# Designing a minibinder for Ferredoxin-6

The target is Ferredoxin-6 from Alphaproteobacteria.

Target sequence: MVKINFLDKTDNLKVIEAKEGSSLLDVAKKNNIDLEGSCGGDMLCSTCHVYILSKHLNKLKKQTIEEKEILELANNLKNNSRLACQIKVTKELSGLIFSIA

Starting binder sequence: SRVDRLINAMKRLIKHIQMKKSAPHHEAFKALTKLFLKLRKAKRERASKAEVKAVAREIARKAREHKEILRGDREASRYAREVIRAAEEVIN

Every structure and every shift in binding described here is a computational prediction, and none has been checked by measurement.

## Helix 2 and the target's acidic helix

Q: What happens when F36A and R40Y are made together in helix 2 of the starting binder?

A: Predicted binding is reduced, so the starting design remains the parent, the best design so far and the one each new variant is made from. Ala36 still touches the target's Leu73, but with a much smaller side chain. Tyr40 stays against the target's Glu69, while the salt bridge to Glu72 becomes a hydrogen bond. The lost bulk, the lost charge or both could be responsible.

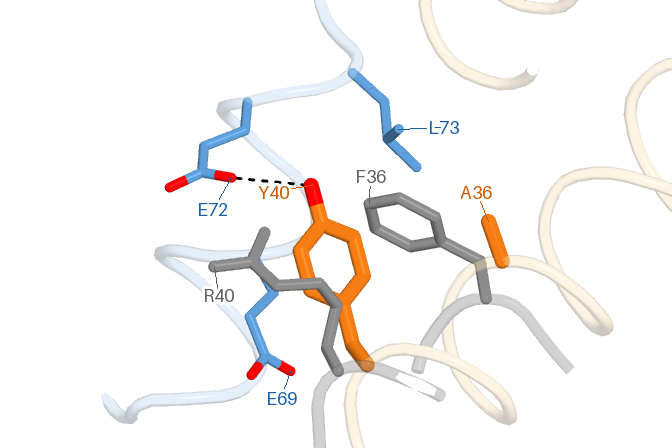
R40Y and F36A near the target's Glu69, Glu72 and Leu73, with old side chains gray, new ones orange and target residues blue. These views use one predicted model apiece and draw its polar contacts as dashes; the text goes by what most predictions agree on, which may be fewer bonds.

Q: What does F36W do on its own?

A: Predicted binding is essentially unchanged, and the parent stays. The binder's Phe36 contacts only the target's Leu73, and the larger tryptophan reaches Glu69 as well. Meanwhile, the binder's Lys11 loses contact with Leu73, which may offset the gain.

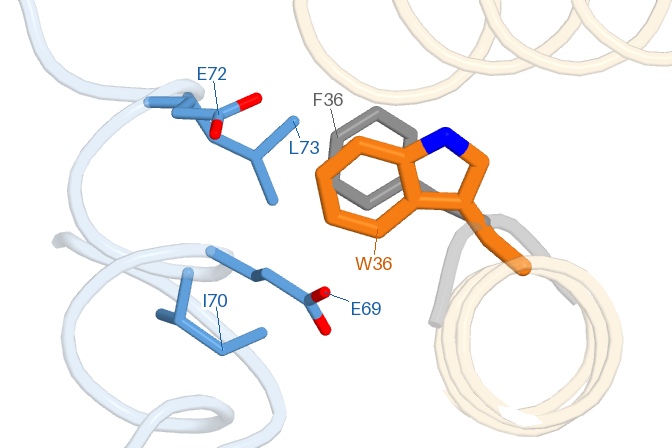
F36W beside the target's Glu69, Ile70, Glu72 and Leu73.

Q: What if the aromatic ring moves one position along, with F36I and L37W?

A: The predicted effect is strongly negative. In the parent, Phe36 and Leu37 rest against the target's Leu73 and Ile70, respectively. The variant cannot be placed reliably on the target, so there are no new contacts to explain the result.

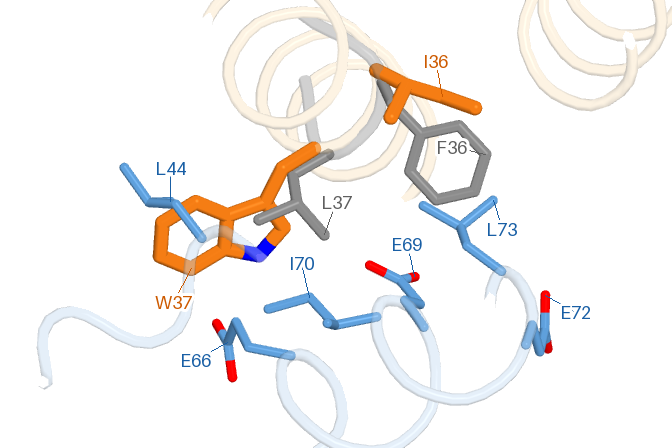
L37W and F36I, with target residues including Leu44, Ile70 and Leu73.

Q: How does F36W fare alongside I17V in helix 1?

A: The pair is predicted to stabilize the complex, and this variant becomes the parent. Trp36 now spans the target's Glu69, Ile70 and Leu73. The binder also gains hydrogen bonds from Lys15 to the target's Asn75 and from Gln18 to the backbone of its Ser46. Neither isoleucine nor valine at position 17 keeps a contact with the target. Since F36W alone is neutral, Val17 may help indirectly, perhaps by changing how the binder's helices settle.

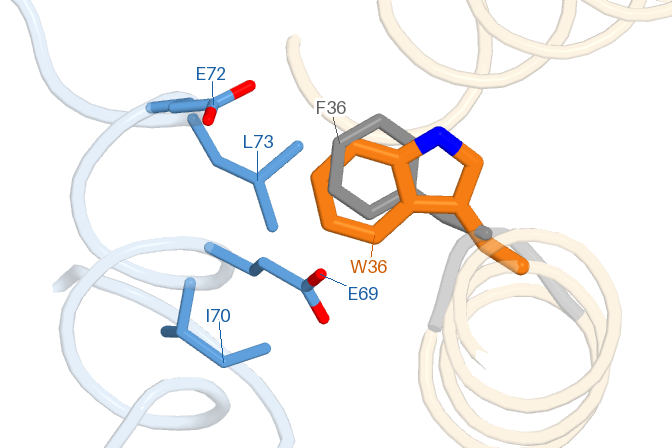
F36W in this variant, with the target's Glu69, Ile70, Glu72 and Leu73.

## Helix 3 and the side facing the target's loops

Q: With I17V and F36W carried forward, what does A50G do in helix 3?

A: The variant underperforms the parent in silico. Neither residue engages the target, yet the newly gained hydrogen bonds to the target's Asn75 and Ser46 backbone disappear. Glycine tends to loosen helices, so the mutation may unsettle the fold that supports the interface.

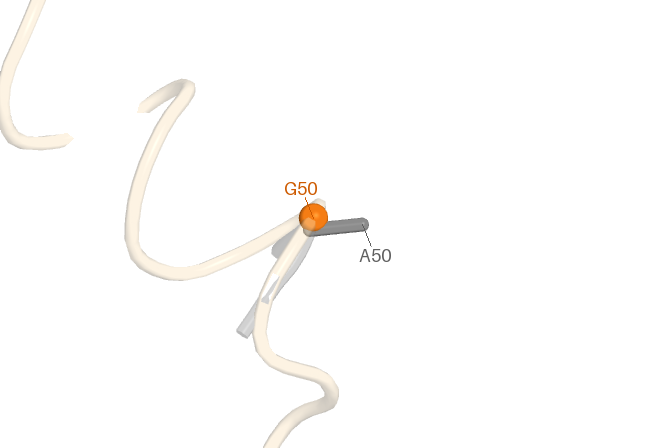
A50G, with no target residue close enough to be drawn.

Q: What follows from trimming a helix 2 lysine with K30A?

A: The mutation is predicted to destabilize the complex. The binder's Lys30 lies against the target's Leu44, whereas alanine only grazes Met43. The neighboring binder residue, Phe29, also loses the target's Ser38 and Cys39. Lysine's long hydrocarbon stem probably provides useful packing here.

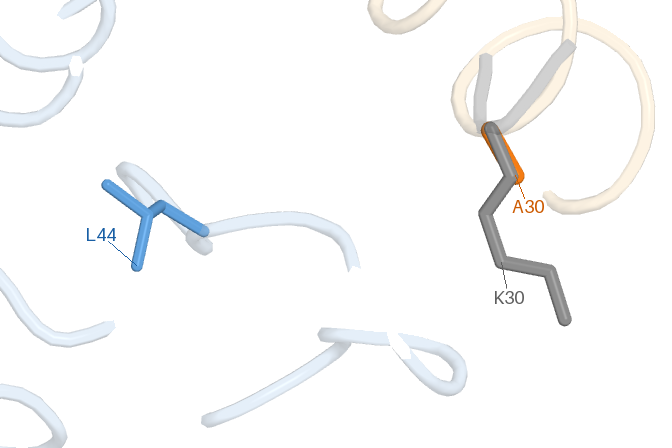
K30A next to the target's Leu44.

Q: How does the complex respond to Q18T in helix 1?

A: Predicted binding is about the same, and the mutation is not kept. The binder's Gln18 hydrogen-bonds to the target's Ser46 and to the backbones of Ser46 and Leu73, and rests against Thr47. Threonine merely brushes the target's Cys45 and Thr47. The contacts do not explain why giving up this network costs so little.

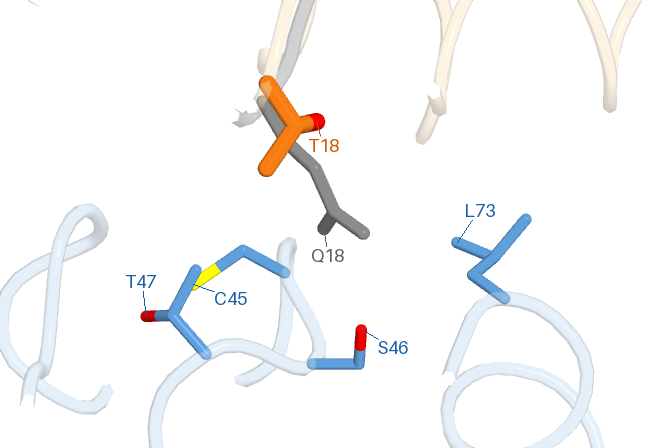
Q18T among the target's Cys45, Ser46, Thr47 and Leu73.

Q: What about two conservative mutations in helix 2, F29Y and R40K?

A: The predicted effect is negative. Lys40 keeps arginine's salt bridges to the target's Glu69 and Glu72. Tyr29 stays on the target's Cys45 but leaves Ser38 and Cys39, and it hydrogen-bonds to the Leu44 backbone while the binder's Thr33 loses its own bond there. This rearrangement makes the tyrosine a plausible cause, though neither mutation is tested alone.

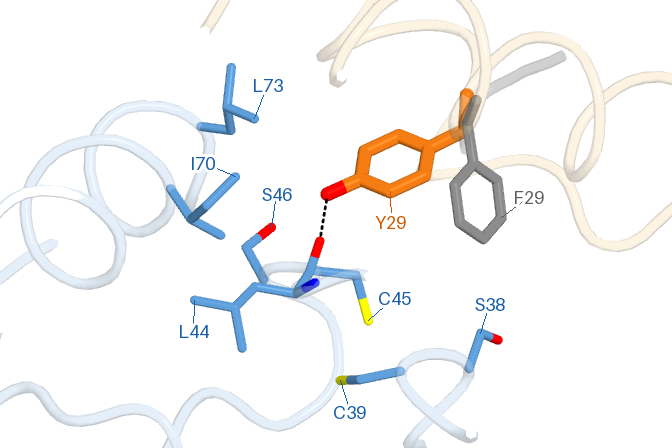
F29Y, with target residues including Ser38, Cys39, Leu44 and Cys45.

Q: What happens when K21N, in the loop after helix 1, is paired with K30D?

A: Predicted binding is reduced. Asn21 lacks the salt bridge that the binder's Lys21 makes with the target's Glu36, and Asp30 contacts the target's Met43 in place of Leu44. Both mutations make the binder less positive, which may be a poor match for this acidic site.

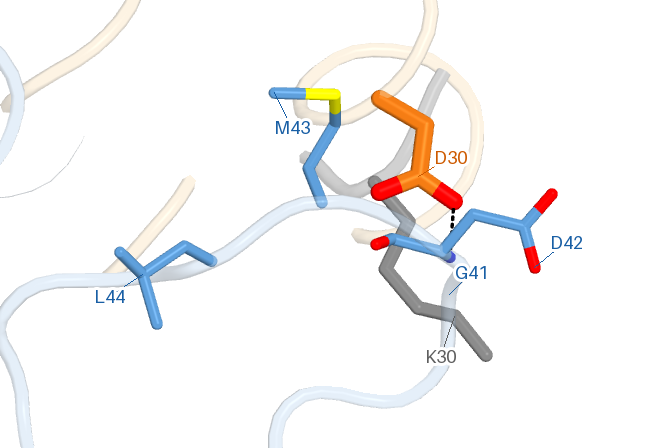
K30D near the target's Gly41, Asp42, Met43 and Leu44.

Q: And K21N by itself?

A: This variant also underperforms in silico. The salt bridge to the target's Glu36 is lost again, and the shorter, neutral asparagine finds no lasting partner. Because the binder's Lys30 is intact this time, the result suggests that Lys21 contributes in its own right.

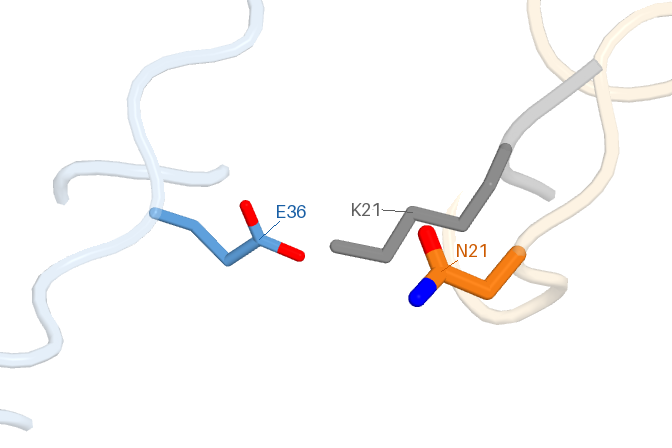
K21N and the target's Glu36.

## Along the binding face of helix 2

Q: What is the effect of R40A?

A: It is predicted to destabilize the complex greatly. The binder's Arg40 lies along the target's Glu69 and forms salt bridges with both Glu69 and Glu72, while alanine hardly reaches Glu69. The binder's Lys11 picks up a bridge to Glu72, but this apparently cannot replace a long, positive side chain at position 40.

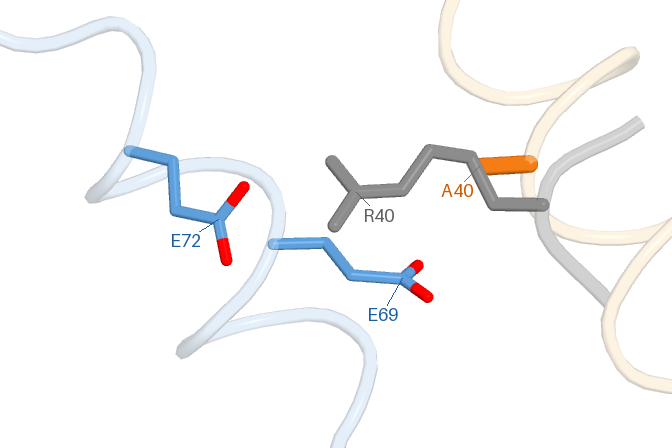
R40A facing the target's Glu69 and Glu72.

Q: What if W36L exchanges an aromatic side chain for an aliphatic one?

A: Predicted binding is sharply reduced. The binder's Trp36 covers the target's Glu69, Ile70 and Leu73, and leucine holds on to none of them. Farther along the helix, Phe29 slips off the target's Ser38 and Cys39. Being hydrophobic seems insufficient at position 36, where size and shape probably matter too.

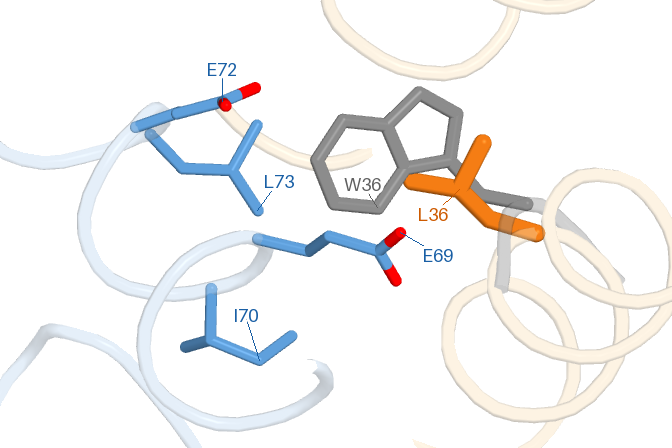
W36L opposite the target's Glu69, Ile70, Glu72 and Leu73.

Q: What results from reversing a charge with K21E while adding a ring with K30Y?

A: The predicted effect is roughly neutral, and the parent is retained. Glu21 loses the bridge to the target's Glu36. Tyr30 keeps the contact with the target's Leu44, extends over Ser38 and Cys39, and hydrogen-bonds to their backbones, while the binder's Phe29 loses its hold on that loop. Tyrosine's gains may balance the losses, but the pair cannot show that either mutation is harmless alone.

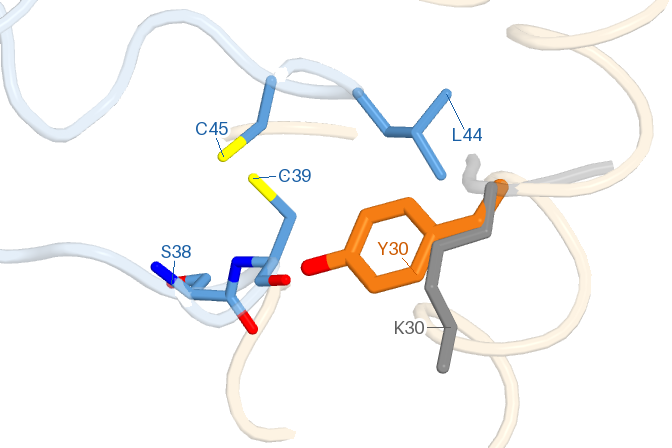
K30Y with the target's Ser38, Cys39, Leu44 and Cys45.

Q: How does the reversal W36F fare together with P24A, early in helix 2?

A: The variant underperforms the parent in silico. Phe36 retains the target's Leu73 but gives up Glu69 and Ile70, and binder position 24 has no persistent contact before or after. This fits a preference for tryptophan once Val17 is present, although an indirect effect of P24A cannot be excluded.

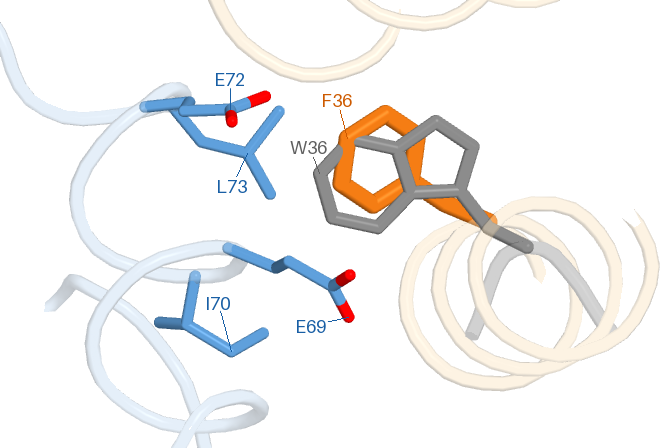
W36F beside the target's Glu69, Ile70, Glu72 and Leu73.

Q: What do W36Y and R40M do in combination?

A: They are predicted to destabilize the complex. Tyr36 contacts the target's Glu69 and Leu73 and adds hydrogen bonds to Glu72 and the Glu69 backbone, but misses Ile70. Met40 still lies against Glu69, with no charge to form salt bridges. The new hydrogen bonds apparently do not make up for what the pair removes.

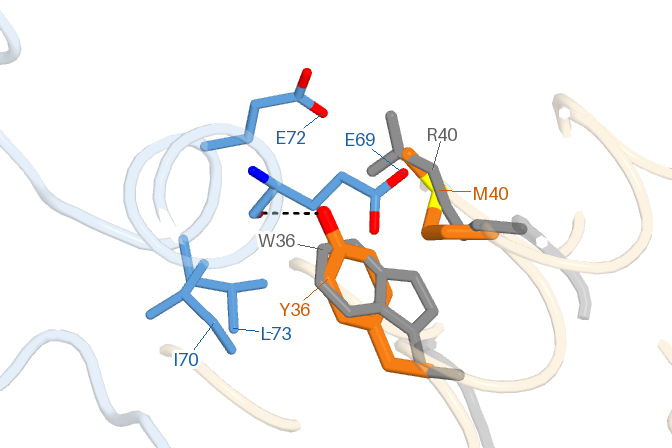
W36Y and R40M with the target's Glu69, Ile70, Glu72 and Leu73.

Q: What if F29L replaces another helix 2 ring with leucine?

A: Predicted binding is improved, and this variant becomes the parent. Leu29 touches the same target residues as phenylalanine: Ser38, Cys39 and Cys45. The gains appear nearby, where the binder's His26 settles against the target's Ser38 and hydrogen-bonds to its backbone, and the backbone of the binder's Gln18 also bonds to Ser38. The smaller side chain may let this target loop sit more snugly.

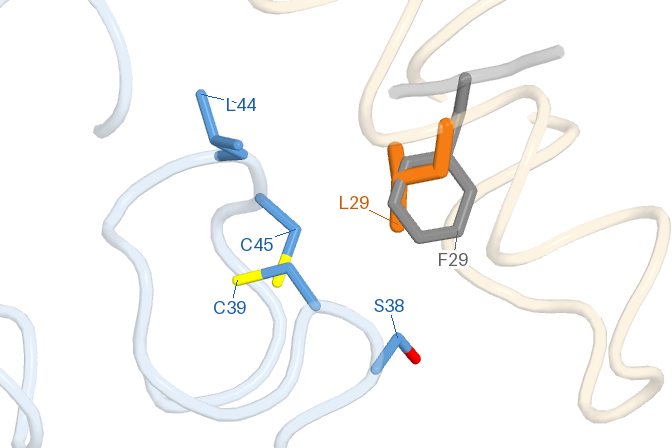
F29L against the target's Ser38, Cys39, Leu44 and Cys45.

## Helix 1 and the edges of the interface

Q: With F29L carried forward, what do K15M in helix 1 and R44H in helix 2 do?

A: The predicted effect is negative. Met15 preserves the contact with the target's Leu73 but lacks lysine's hydrogen bond to Asn75. His44 loses arginine's contact with the target's Ile65 and its salt bridges to Glu66 and Glu69. Each mutation removes a positive charge and a polar interaction, so either could account for the result.

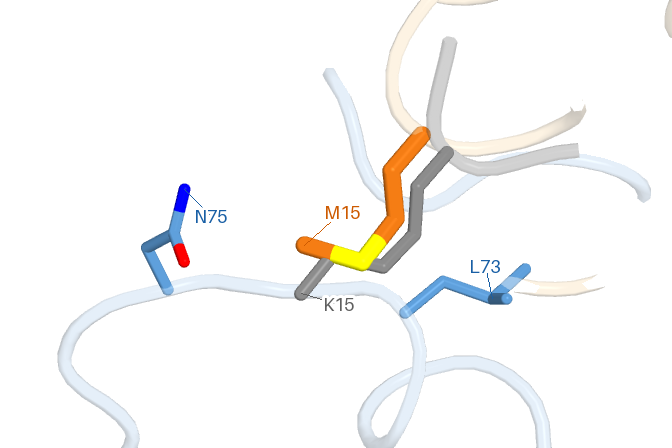
K15M near the target's Leu73 and Asn75.

Q: What about K20Q, in the loop following helix 1?

A: Predicted binding is effectively unchanged, and the parent stays. Lysine and glutamine both just skim the target's Ser38. Unlike its neighbor Lys21, the binder's Lys20 has no acidic partner on the target, which may be why its charge is dispensable.

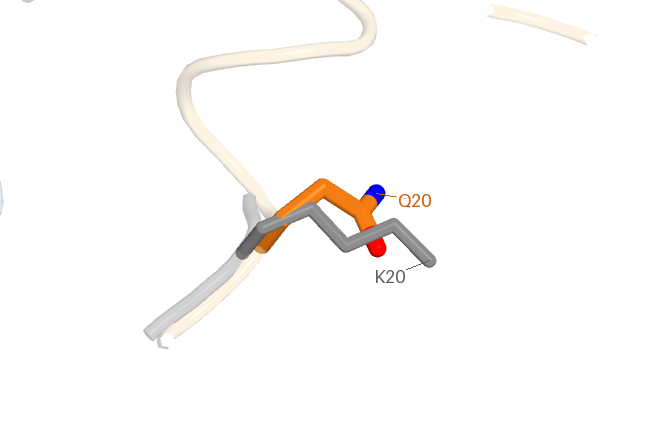
K20Q, with no target residue near enough to appear.

Q: What happens when Q18N shortens a helix 1 side chain by one carbon?

A: Predicted binding is greatly reduced. Asn18 keeps a hydrogen bond to the target's Ser46 but loses those to Ser38 and the backbones of Ser46 and Leu73, along with the Thr47 contact. The binder's His26 and Leu29 lose interactions with the target loop too. Length alone is an unlikely explanation, since threonine is tolerated in the earlier parent. A misplaced amide may shift the pose, or Gln18 may matter more once Leu29 is present.

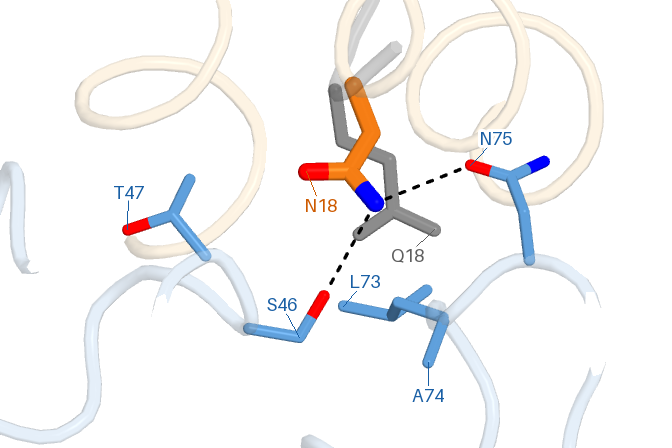
Q18N, with the old binder laid onto the new pose, near the target's Ser46, Thr47, Leu73, Ala74 and Asn75.

## The whole interface

The best design carries I17V, F29L and F36W. It far outperforms the starting binder in silico, and its interface is predicted with confidence.

Final binder sequence: SRVDRLINAMKRLIKHVQMKKSAPHHEALKALTKLWLKLRKAKRERASKAEVKAVAREIARKAREHKEILRGDREASRYAREVIRAAEEVIN

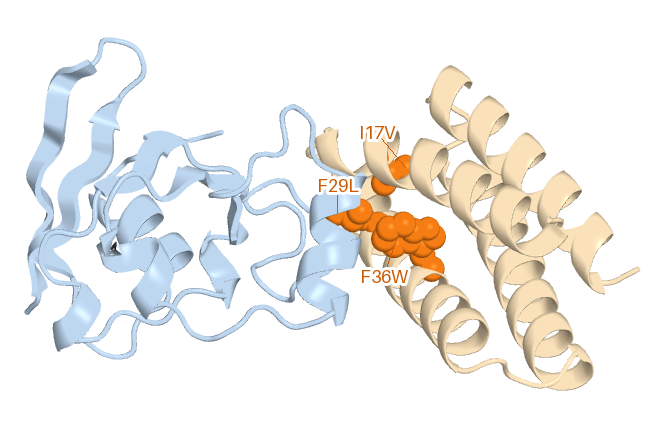
The final complex, with the target pale blue, the binder pale orange and the side chains that differ from the start as orange spheres.

Against the target's acidic helix, the predictions favor a broad aromatic ring beside long, positive side chains. The binder's Trp36, in combination with Val17, covers the target's Glu69, Ile70 and Leu73, while Arg40 pairs with Glu69 and Glu72. The binder's Ile14 and Leu37 add hydrophobic contacts. Its Lys15 and Arg44 add polar ones, though their value is tested only jointly.

Against the target's loops, the predictions favor leucine over phenylalanine at binder position 29, a side chain at 30 long enough to reach the target's Leu44, and lysine at 21 to meet its Glu36. Glutamine at binder position 18 links the target's loop and helix through hydrogen bonds.

The predictions argue most strongly against leucine at 36, alanine at 40, asparagine at 18 and the F36I and L37W pair. They also disfavor shortening Lys30 and placing glycine at position 50, even though that position lies outside the interface.